# Antibody Fv variants against a Sulfurovum DUF4911 domain-containing protein

Target sequence: MPLLKEGNTDYLVIEYKGEEYQRFIALMKHLFQTTGIAAYSIYQGRDKERIQVFIQVDRMPLSEAQKRLSMITEKLKSRLPKRWKTLPSTSLPEAYNIVTLPYQKL

Starting Fv: VH: QVQLVQSGAEVKKPGASVKVSCKASGYTFADHSIHWVRQAPGQGLEWMGYILPEFGLLKYNEKFKGKATMTSDTSASTAYMELSSLRSDDTAVYYCARYNFEEGKASVYWGQGTTVTVSS VL: DIVMTQSPSTLSASVGDRVTITCKASQSVDDDLAWYQQKPGKAPKLLISDATTLKSGVPSRFSGSGSGTEFTLTISSLQPDDFATYFCQQLKNYPWTFGQGTKLEIK

A model of the two together, with the target as the first chain:
Amino acid sequence: MPLLKEGNTDYLVIEYKGEEYQRFIALMKHLFQTTGIAAYSIYQGRDKERIQVFIQVDRMPLSEAQKRLSMITEKLKSRLPKRWKTLPSTSLPEAYNIVTLPYQKL
Amino acid sequence: QVQLVQSGAEVKKPGASVKVSCKASGYTFADHSIHWVRQAPGQGLEWMGYILPEFGLLKYNEKFKGKATMTSDTSASTAYMELSSLRSDDTAVYYCARYNFEEGKASVYWGQGTTVTVSS
Amino acid sequence: DIVMTQSPSTLSASVGDRVTITCKASQSVDDDLAWYQQKPGKAPKLLISDATTLKSGVPSRFSGSGSGTEFTLTISSLQPDDFATYFCQQLKNYPWTFGQGTKLEIK
Repeated sequence: MPLLKEGNTDYLVIEYKGEEYQRFIALMKHLFQTTGIAAYSIYQGRDKERIQVFIQVDRMPLSEAQKRLSMITEKLKSRLPKRWKTLPSTSLPEAYNIVTLPYQKL
Repeated sequence: QVQLVQSGAEVKKPGASVKVSCKASGYTFADHSIHWVRQAPGQGLEWMGYILPEFGLLKYNEKFKGKATMTSDTSASTAYMELSSLRSDDTAVYYCARYNFEEGKASVYWGQGTTVTVSS
Repeated sequence: DIVMTQSPSTLSASVGDRVTITCKASQSVDDDLAWYQQKPGKAPKLLISDATTLKSGVPSRFSGSGSGTEFTLTISSLQPDDFATYFCQQLKNYPWTFGQGTKLEIK
């Protein structure tokens, strides 16, 4: 699923893979619940250690999306080993800013 | 105690602007979103959007893009909403609210409301 | 946008009555639904979160049920303090949307 449309996204995405996936889920849920952001979704892949987090946002360019994602994931750096990546990313060509289709909603 | 105190009532003419303030206390201001909700006379509630200073996130209800501008001043623990090019149908009570839906601690703290009246 | 439709718009009842207010969503909102009470000149007050969870300090005569597209707020034995307007709100998708309200009046 392509995330960018004409260089813009309607979603911020955090993908995690690791054995601490249950703690990642708990931290993300807690963060969104306490900040009052309710329009998010968390999915688990066929591999149970793969987690996707989607946050609905106002349509924004890639550079702004990456800035916001960096600010969000900063909250994770002291709590978990860095086993996540964020989308969209300036380190990928537009055509490669693709998210795997969600499997199991949590 | 969490408390949201809004600025006082405003009477404006069409074409003017108004800036409503919402001063927060009792919590770390930047860590929580402030939502804006309006209620026209005798009408229901409309969600206008939120601002979350911690992550620099803003989300507008599409209906209010171009009409409303949400900002915040973390050093003053204050959120603002400015309404531009006022019309008579912008007459409403405007609320700020802090949402928290943490399990076992669900709460929504509301400001007292700010009445904005637009009349010629 | 997800449309929230409440019924009835106005409800007349007596103290001691059991009352039921319904809220229907135009698409599934899972359990991401809240119920509010609003009295004239006051901000809304949260009663129920996550469709069924009673907020601390809210009397146990209030209960919420439902999931997906249909939700119900029930007051088991109406008290004088309960005459107010009631709103549902979905928090599943932006924009967040409210039902149009149900005014509960004394008969």

The site on this Sulfurovum protein ran from a helix ending in Gln33, Thr34 and Thr35 into the Gly36–Ala39 loop. It also took in Gln56–Asp58, Lys105 and a second helix bearing Arg68, Met71, Ile72 and Lys75.

Binder residues are marked HC (heavy chain) or LC (light chain), and unmarked residues belong to the target. Numbering is sequential along each chain. All structures and outcomes here were predicted by a model, and none was checked by experiment. Each mutant was made from and compared with the best design so far, called the reference.

## 1. HC p.Glu103Asp

HC Glu103, in CDR-H3, only grazed Gln33. Shortening it left the predicted likelihood of binding about the same, and the starting Fv remained the reference. The aspartate was equally peripheral. HC His35 lost its hydrogen bond to Gly36 and HC Glu102 its contact with Thr34, at no evident cost.

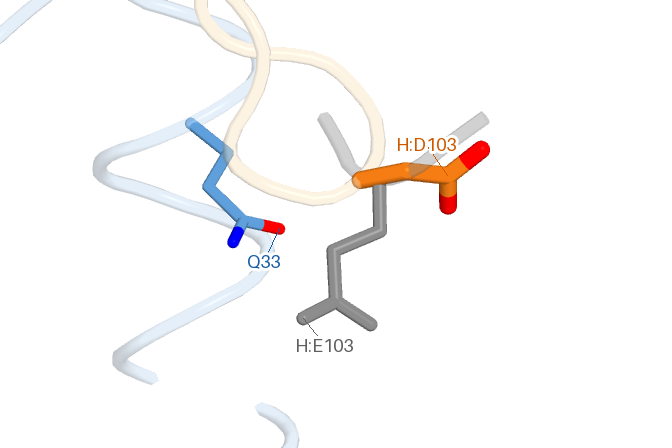
HC p.Glu103Asp beside Gln33, with the old side chain in gray, the new one in orange and the target in blue. Dashes in these pictures mark polar contacts in a single prediction; only those that persist from model to model count as bonds in the text.

## 2. HC p.Tyr50Asn / LC p.Tyr94Met

HC Tyr50, in CDR-H2, rested against Ile37, and LC Tyr94, in CDR-L3, against Ala39. By the model, this mutant was far less likely to bind. It could not be placed reliably. Removing both rings may have uncovered the nonpolar loop, but their effects were not separated.

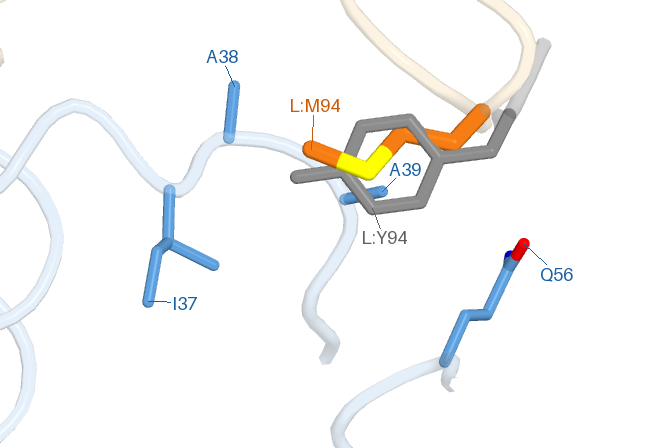
LC p.Tyr94Met overlaid on the reference pose, near Ile37, Ala38, Ala39 and Gln56.

## 3. HC p.Glu102Pro / LC p.Trp96Phe

HC Glu102 lay against Thr34, and LC Trp96 against Ala38. The model rated binding about as likely as before, so neither mutation was kept. The phenylalanine still reached Ala38, suggesting that a smaller ring could serve, while the proline just brushed Gln33. The HC His35 bond to Gly36 and the HC Tyr50 contact with Ile37 were lost.

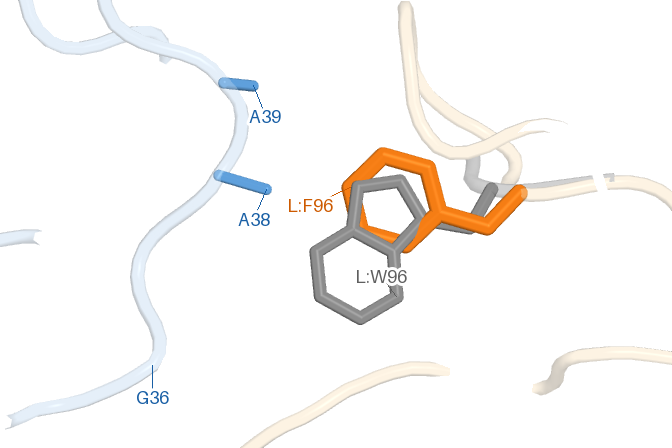
LC p.Trp96Phe with Gly36, Ala38 and Ala39.

## 4. HC p.Leu57Ile

HC Leu57, in CDR-H2, leaned on Arg68. Exchanging it for its isomer made binding much less likely in the model. No trustworthy pose emerged, so contacts could not explain the drop. Branching closer to the backbone may have crowded the binder's loop.

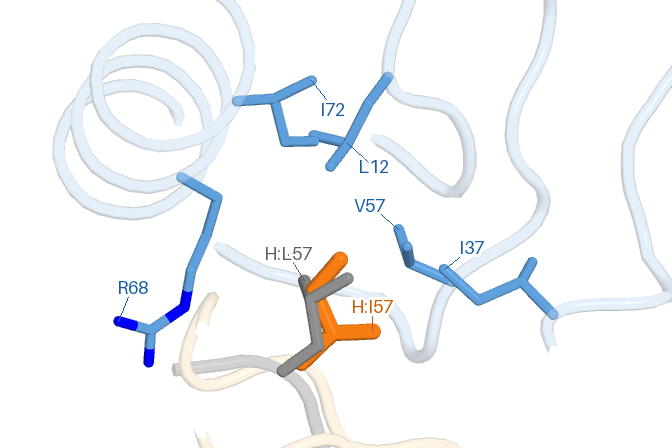
HC p.Leu57Ile among Leu12, Ile37, Val57, Arg68 and Ile72.

## 5. HC p.Leu52Asp

HC Leu52, also in CDR-H2, covered Thr35 and Ile37. The predicted chance of binding fell sharply with aspartate, and the complex was poorly defined. A carboxylate on this largely nonpolar patch would probably shed water without finding a compensating charge.

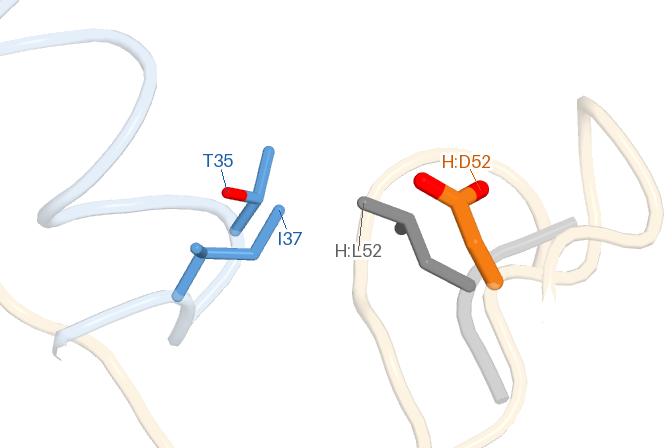
HC p.Leu52Asp superimposed on the reference pose, beside Thr35 and Ile37.

## 6. HC p.Ser33Ala / LC p.Lys92Glu

HC Ser33, in CDR-H1, hydrogen-bonded to the Thr35 backbone through both its main chain and its hydroxyl. LC Lys92, in CDR-L3, sat near the similarly charged Lys105. The mutant was more likely to bind, by the model, and became the reference.

HC Ala33 kept the main-chain bond, and LC Glu92 formed a salt bridge with Lys105. Turning repulsion into attraction was a plausible cause, although neither mutation was tried alone.

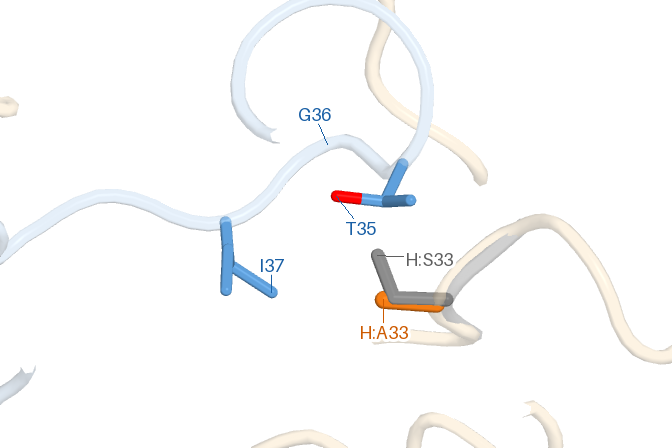
HC p.Ser33Ala next to Thr35, Gly36 and Ile37.

## 7. HC p.Leu57Tyr

In the new reference, HC Leu57 still lay against Arg68. Tyrosine gave a mutant that the model judged far less likely to bind and could not position with confidence. Together with the isoleucine result, this suggested a space closely matched to leucine's shape.

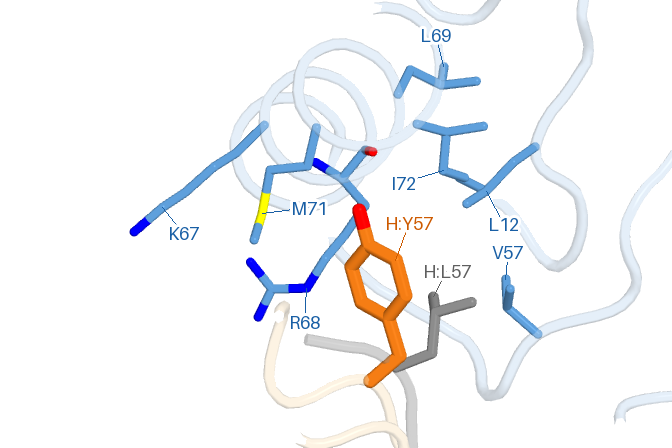
HC p.Leu57Tyr laid onto the reference pose, with neighbours including Val57, Arg68, Met71 and Ile72.

## 8. HC p.Asp31Ser / HC p.Phe55Arg

HC Asp31 skimmed Thr34 and Thr35, whereas HC Phe55 nestled among Leu31, Met71, Ile72 and Lys75. Binding was predicted to be much less likely, and no dependable pose was found. The arginine was the stronger suspect, since it would bring positive charge into a hydrophobic patch beside Lys75.

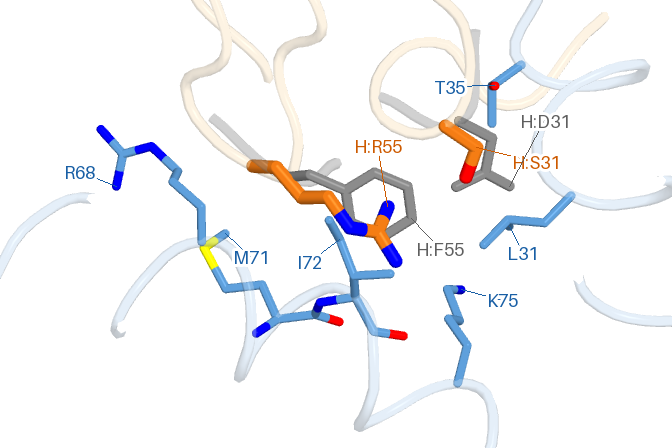
HC p.Asp31Ser / HC p.Phe55Arg overlaid on the reference pose, near Leu31, Thr35, Met71, Ile72 and Lys75.

## 9. HC p.Leu52Val / HC p.Phe55Met

HC Leu52 touched Thr35 and Ile37, and HC Phe55 spanned Leu31, Met71, Ile72 and Lys75. This pair left the Fv less likely to bind, according to the model.

The valine no longer reached Ile37, and the methionine missed Met71. Among other shifts, HC Leu57 moved from Arg68 to Ile72, HC Asp31 gained a salt bridge to Lys75, and LC Glu92 lost its bridge to Lys105. Nonpolar character apparently preserved a pose, but size and shape seemed to matter too.

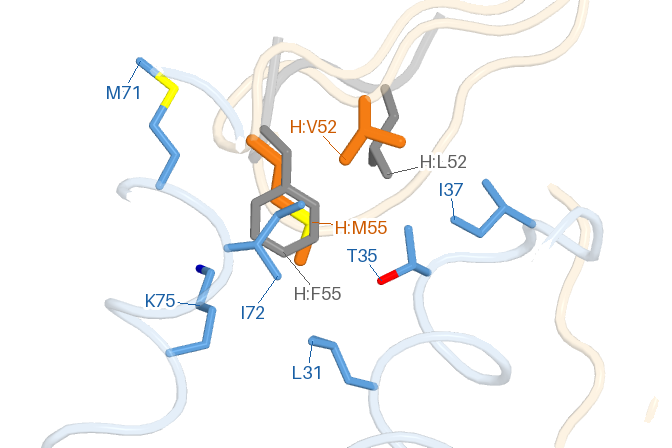
HC p.Leu52Val / HC p.Phe55Met with Leu31, Thr35, Ile37, Met71, Ile72 and Lys75.

## 10. HC p.Tyr50Asn / HC p.Asn100Asp

HC Tyr50 covered Ile37, while HC Asn100, in CDR-H3, hardly reached Gln33 and Thr34. The modelled likelihood of binding dropped steeply, leaving the pose uncertain. Both mutants carrying HC Asn50 had now fared badly, which pointed to the lost ring without isolating it.

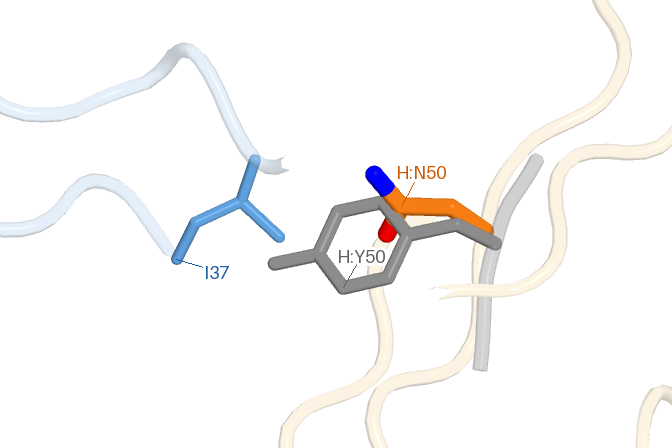
HC p.Tyr50Asn beside Ile37.

## 11. HC p.Lys59His / LC p.Tyr94Arg

HC Lys59 touched Val57 and formed a salt bridge with Asp58. LC Tyr94 lay over Ala38 and Ala39, hydrogen-bonding to the Ala38 backbone. The mutant was about equally likely to bind in the model, and the reference stood.

The histidine met Ala39 and Gln56. The arginine stayed over both alanines and hydrogen-bonded to Ser41, Gln56 and the Tyr40 backbone. These bonds may have offset the lost salt bridge.

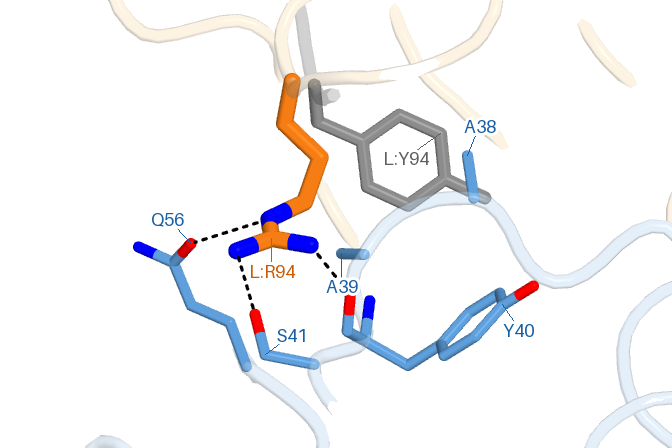
LC p.Tyr94Arg with Ala38, Ala39, Tyr40, Ser41 and Gln56, the reference binder overlaid on the mutant's pose.

## 12. HC p.Ala33Ser / HC p.Tyr99Val

HC Ala33 shared a backbone hydrogen bond with Thr35, and HC Tyr99 made only glancing contact with Thr34 and Gly36. The model found binding far less likely and gave no reliable arrangement. Serine had been accommodated in the starting Fv, so suspicion fell on the valine. The tyrosine's sparse contacts did not explain this, though its ring may have supported CDR-H3.

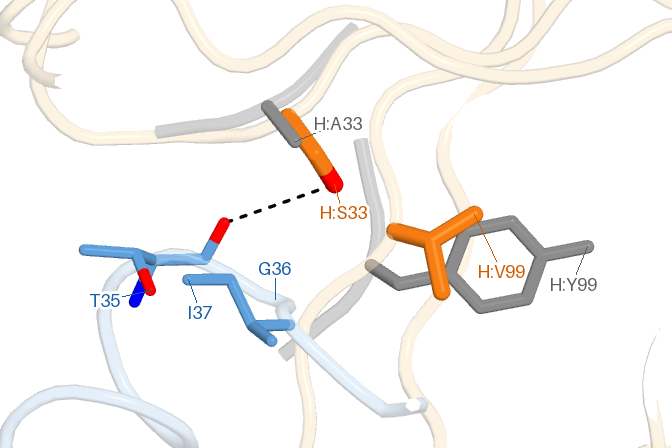
HC p.Ala33Ser / HC p.Tyr99Val near Thr35, Gly36 and Ile37.

## 13. HC p.Glu103Pro

HC Glu103 was still on the fringe of Gln33. With proline there, the Fv was predicted to be more likely to bind and was adopted as the reference. The ring settled against Gln33. Since aspartate had made little difference, the gain probably came from this closer fit, a stiffer CDR-H3 or removal of the charge.

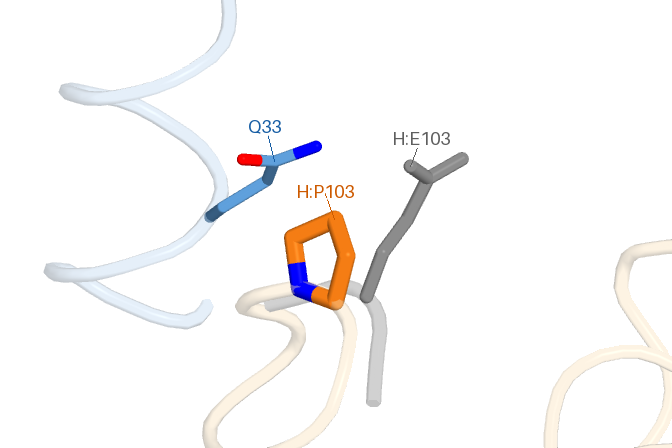
HC p.Glu103Pro beside Gln33.

## 14. HC p.Asp31Trp / HC p.Glu54Trp

HC Asp31 lightly touched Thr34 and Thr35, and HC Glu54 lay along Lys75 in a salt bridge. By the model, the two tryptophans made binding much less likely. Both rings contacted Lys75, but neither could balance its charge. The lost ion pair, the added bulk or both may have been responsible.

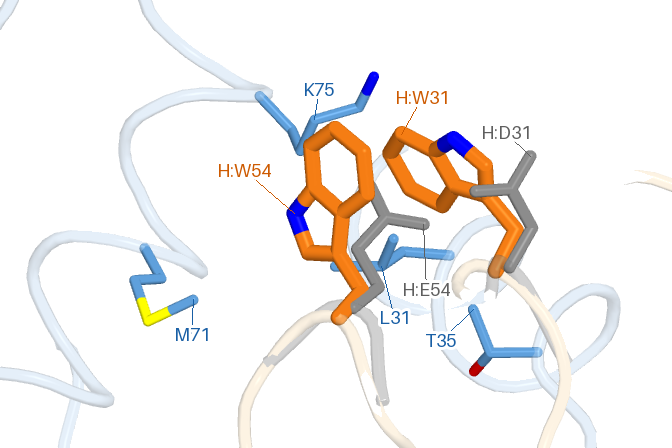
HC p.Asp31Trp / HC p.Glu54Trp with Leu31, Thr35, Met71 and Lys75.

## 15. HC p.Gly56Leu / LC p.Tyr94His

HC Gly56, in CDR-H2, offered only a backbone hydrogen bond to Arg68, and LC Tyr94 rested on Ala39. This mutant was far more likely to bind, by the model, and took over as the reference.

The leucine kept the backbone bond and added contact with Lys67, Arg68 and Met71, while the histidine touched Ala39 and Gln56. HC Trp47 and HC Tyr50 closed onto Ala38, and HC Leu57 moved from Arg68 to Ile37. HC Glu54 and HC Phe101 lost close packing with Lys75 and Gln33, respectively. Covering Met71 and the aliphatic stems of its basic neighbours plausibly helped, but the histidine's share could not be separated.

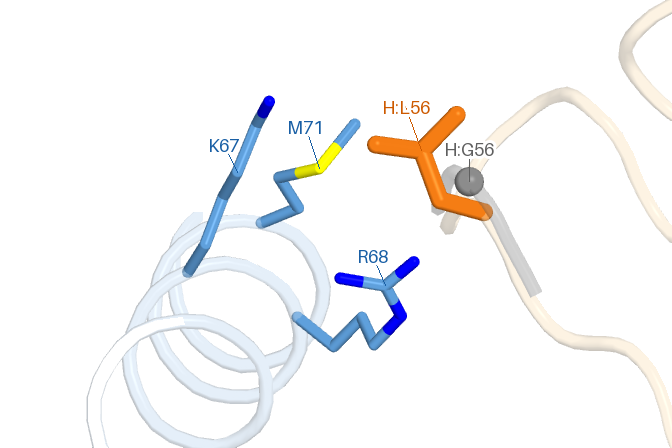
HC p.Gly56Leu with Lys67, Arg68 and Met71.

## 16. HC p.Leu56Arg / LC p.Trp96Phe

HC Leu56 lay across Lys67, Arg68 and Met71, and LC Trp96 against Ala38. The computed likelihood of binding fell a long way, and the reference was retained.

The arginine kept the backbone bond and the Met71 contact but no longer covered Lys67 or Arg68. The phenylalanine touched Ala38 and Ala39, and the surrounding shifts of mutant 15 were reversed. Because LC Phe96 had been tolerated in mutant 3, positive charge beside two basic residues was the likelier cause.

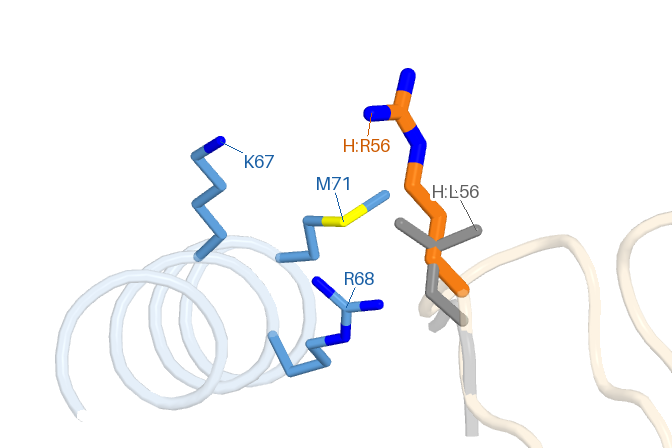
HC p.Leu56Arg with Lys67, Arg68 and Met71.

## The final design and what the predictions favored

Mutant 15 ranked best overall and was predicted to be far more likely to bind than the starting Fv, with a confidently modelled interface. It carried HC p.Ser33Ala / HC p.Gly56Leu / HC p.Glu103Pro / LC p.Lys92Glu / LC p.Tyr94His.

Final Fv: VH: QVQLVQSGAEVKKPGASVKVSCKASGYTFADHAIHWVRQAPGQGLEWMGYILPEFLLLKYNEKFKGKATMTSDTSASTAYMELSSLRSDDTAVYYCARYNFEPGKASVYWGQGTTVTVSS VL: DIVMTQSPSTLSASVGDRVTITCKASQSVDDDLAWYQQKPGKAPKLLISDATTLKSGVPSRFSGSGSGTEFTLTISSLQPDDFATYFCQQLENHPWTFGQGTKLEIK

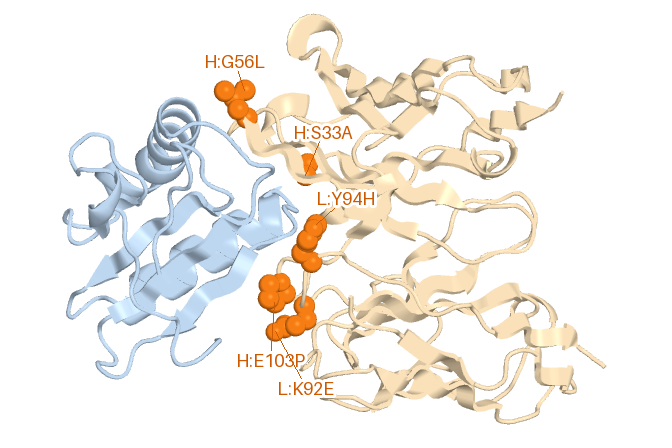
The final complex, with the target in pale blue, the binder in pale orange and side chains that differ from the start as orange spheres.

The predictions favored a closely fitted hydrophobic CDR-H2: HC Tyr50, HC Leu52 and HC Leu57 around Ile37, HC Phe55 between Leu31 and the second helix, and HC Leu56 across Lys67, Arg68 and Met71. Hydrogen bonds from HC His32, HC Ala33, HC His35 and HC Phe101 held the target backbone from Gln33 to Gly36, and HC Pro103 suited the edge at Gln33.

Around this core, the favored design paired opposite charges: HC Glu54 with Lys75, LC Glu92 with Lys105, and HC Lys59 and HC Lys65 with Asp58. LC positions 94 and 96, over Ala39 and Ala38, appeared more permissive.

The model argued most directly against charging HC Leu52 or reshaping HC Leu57. Paired mutations also suggested avoiding arginine at HC positions 55 and 56, removal of the rings at HC positions 50, 55 and 99, and bulky replacements for the acidic residues near Lys75.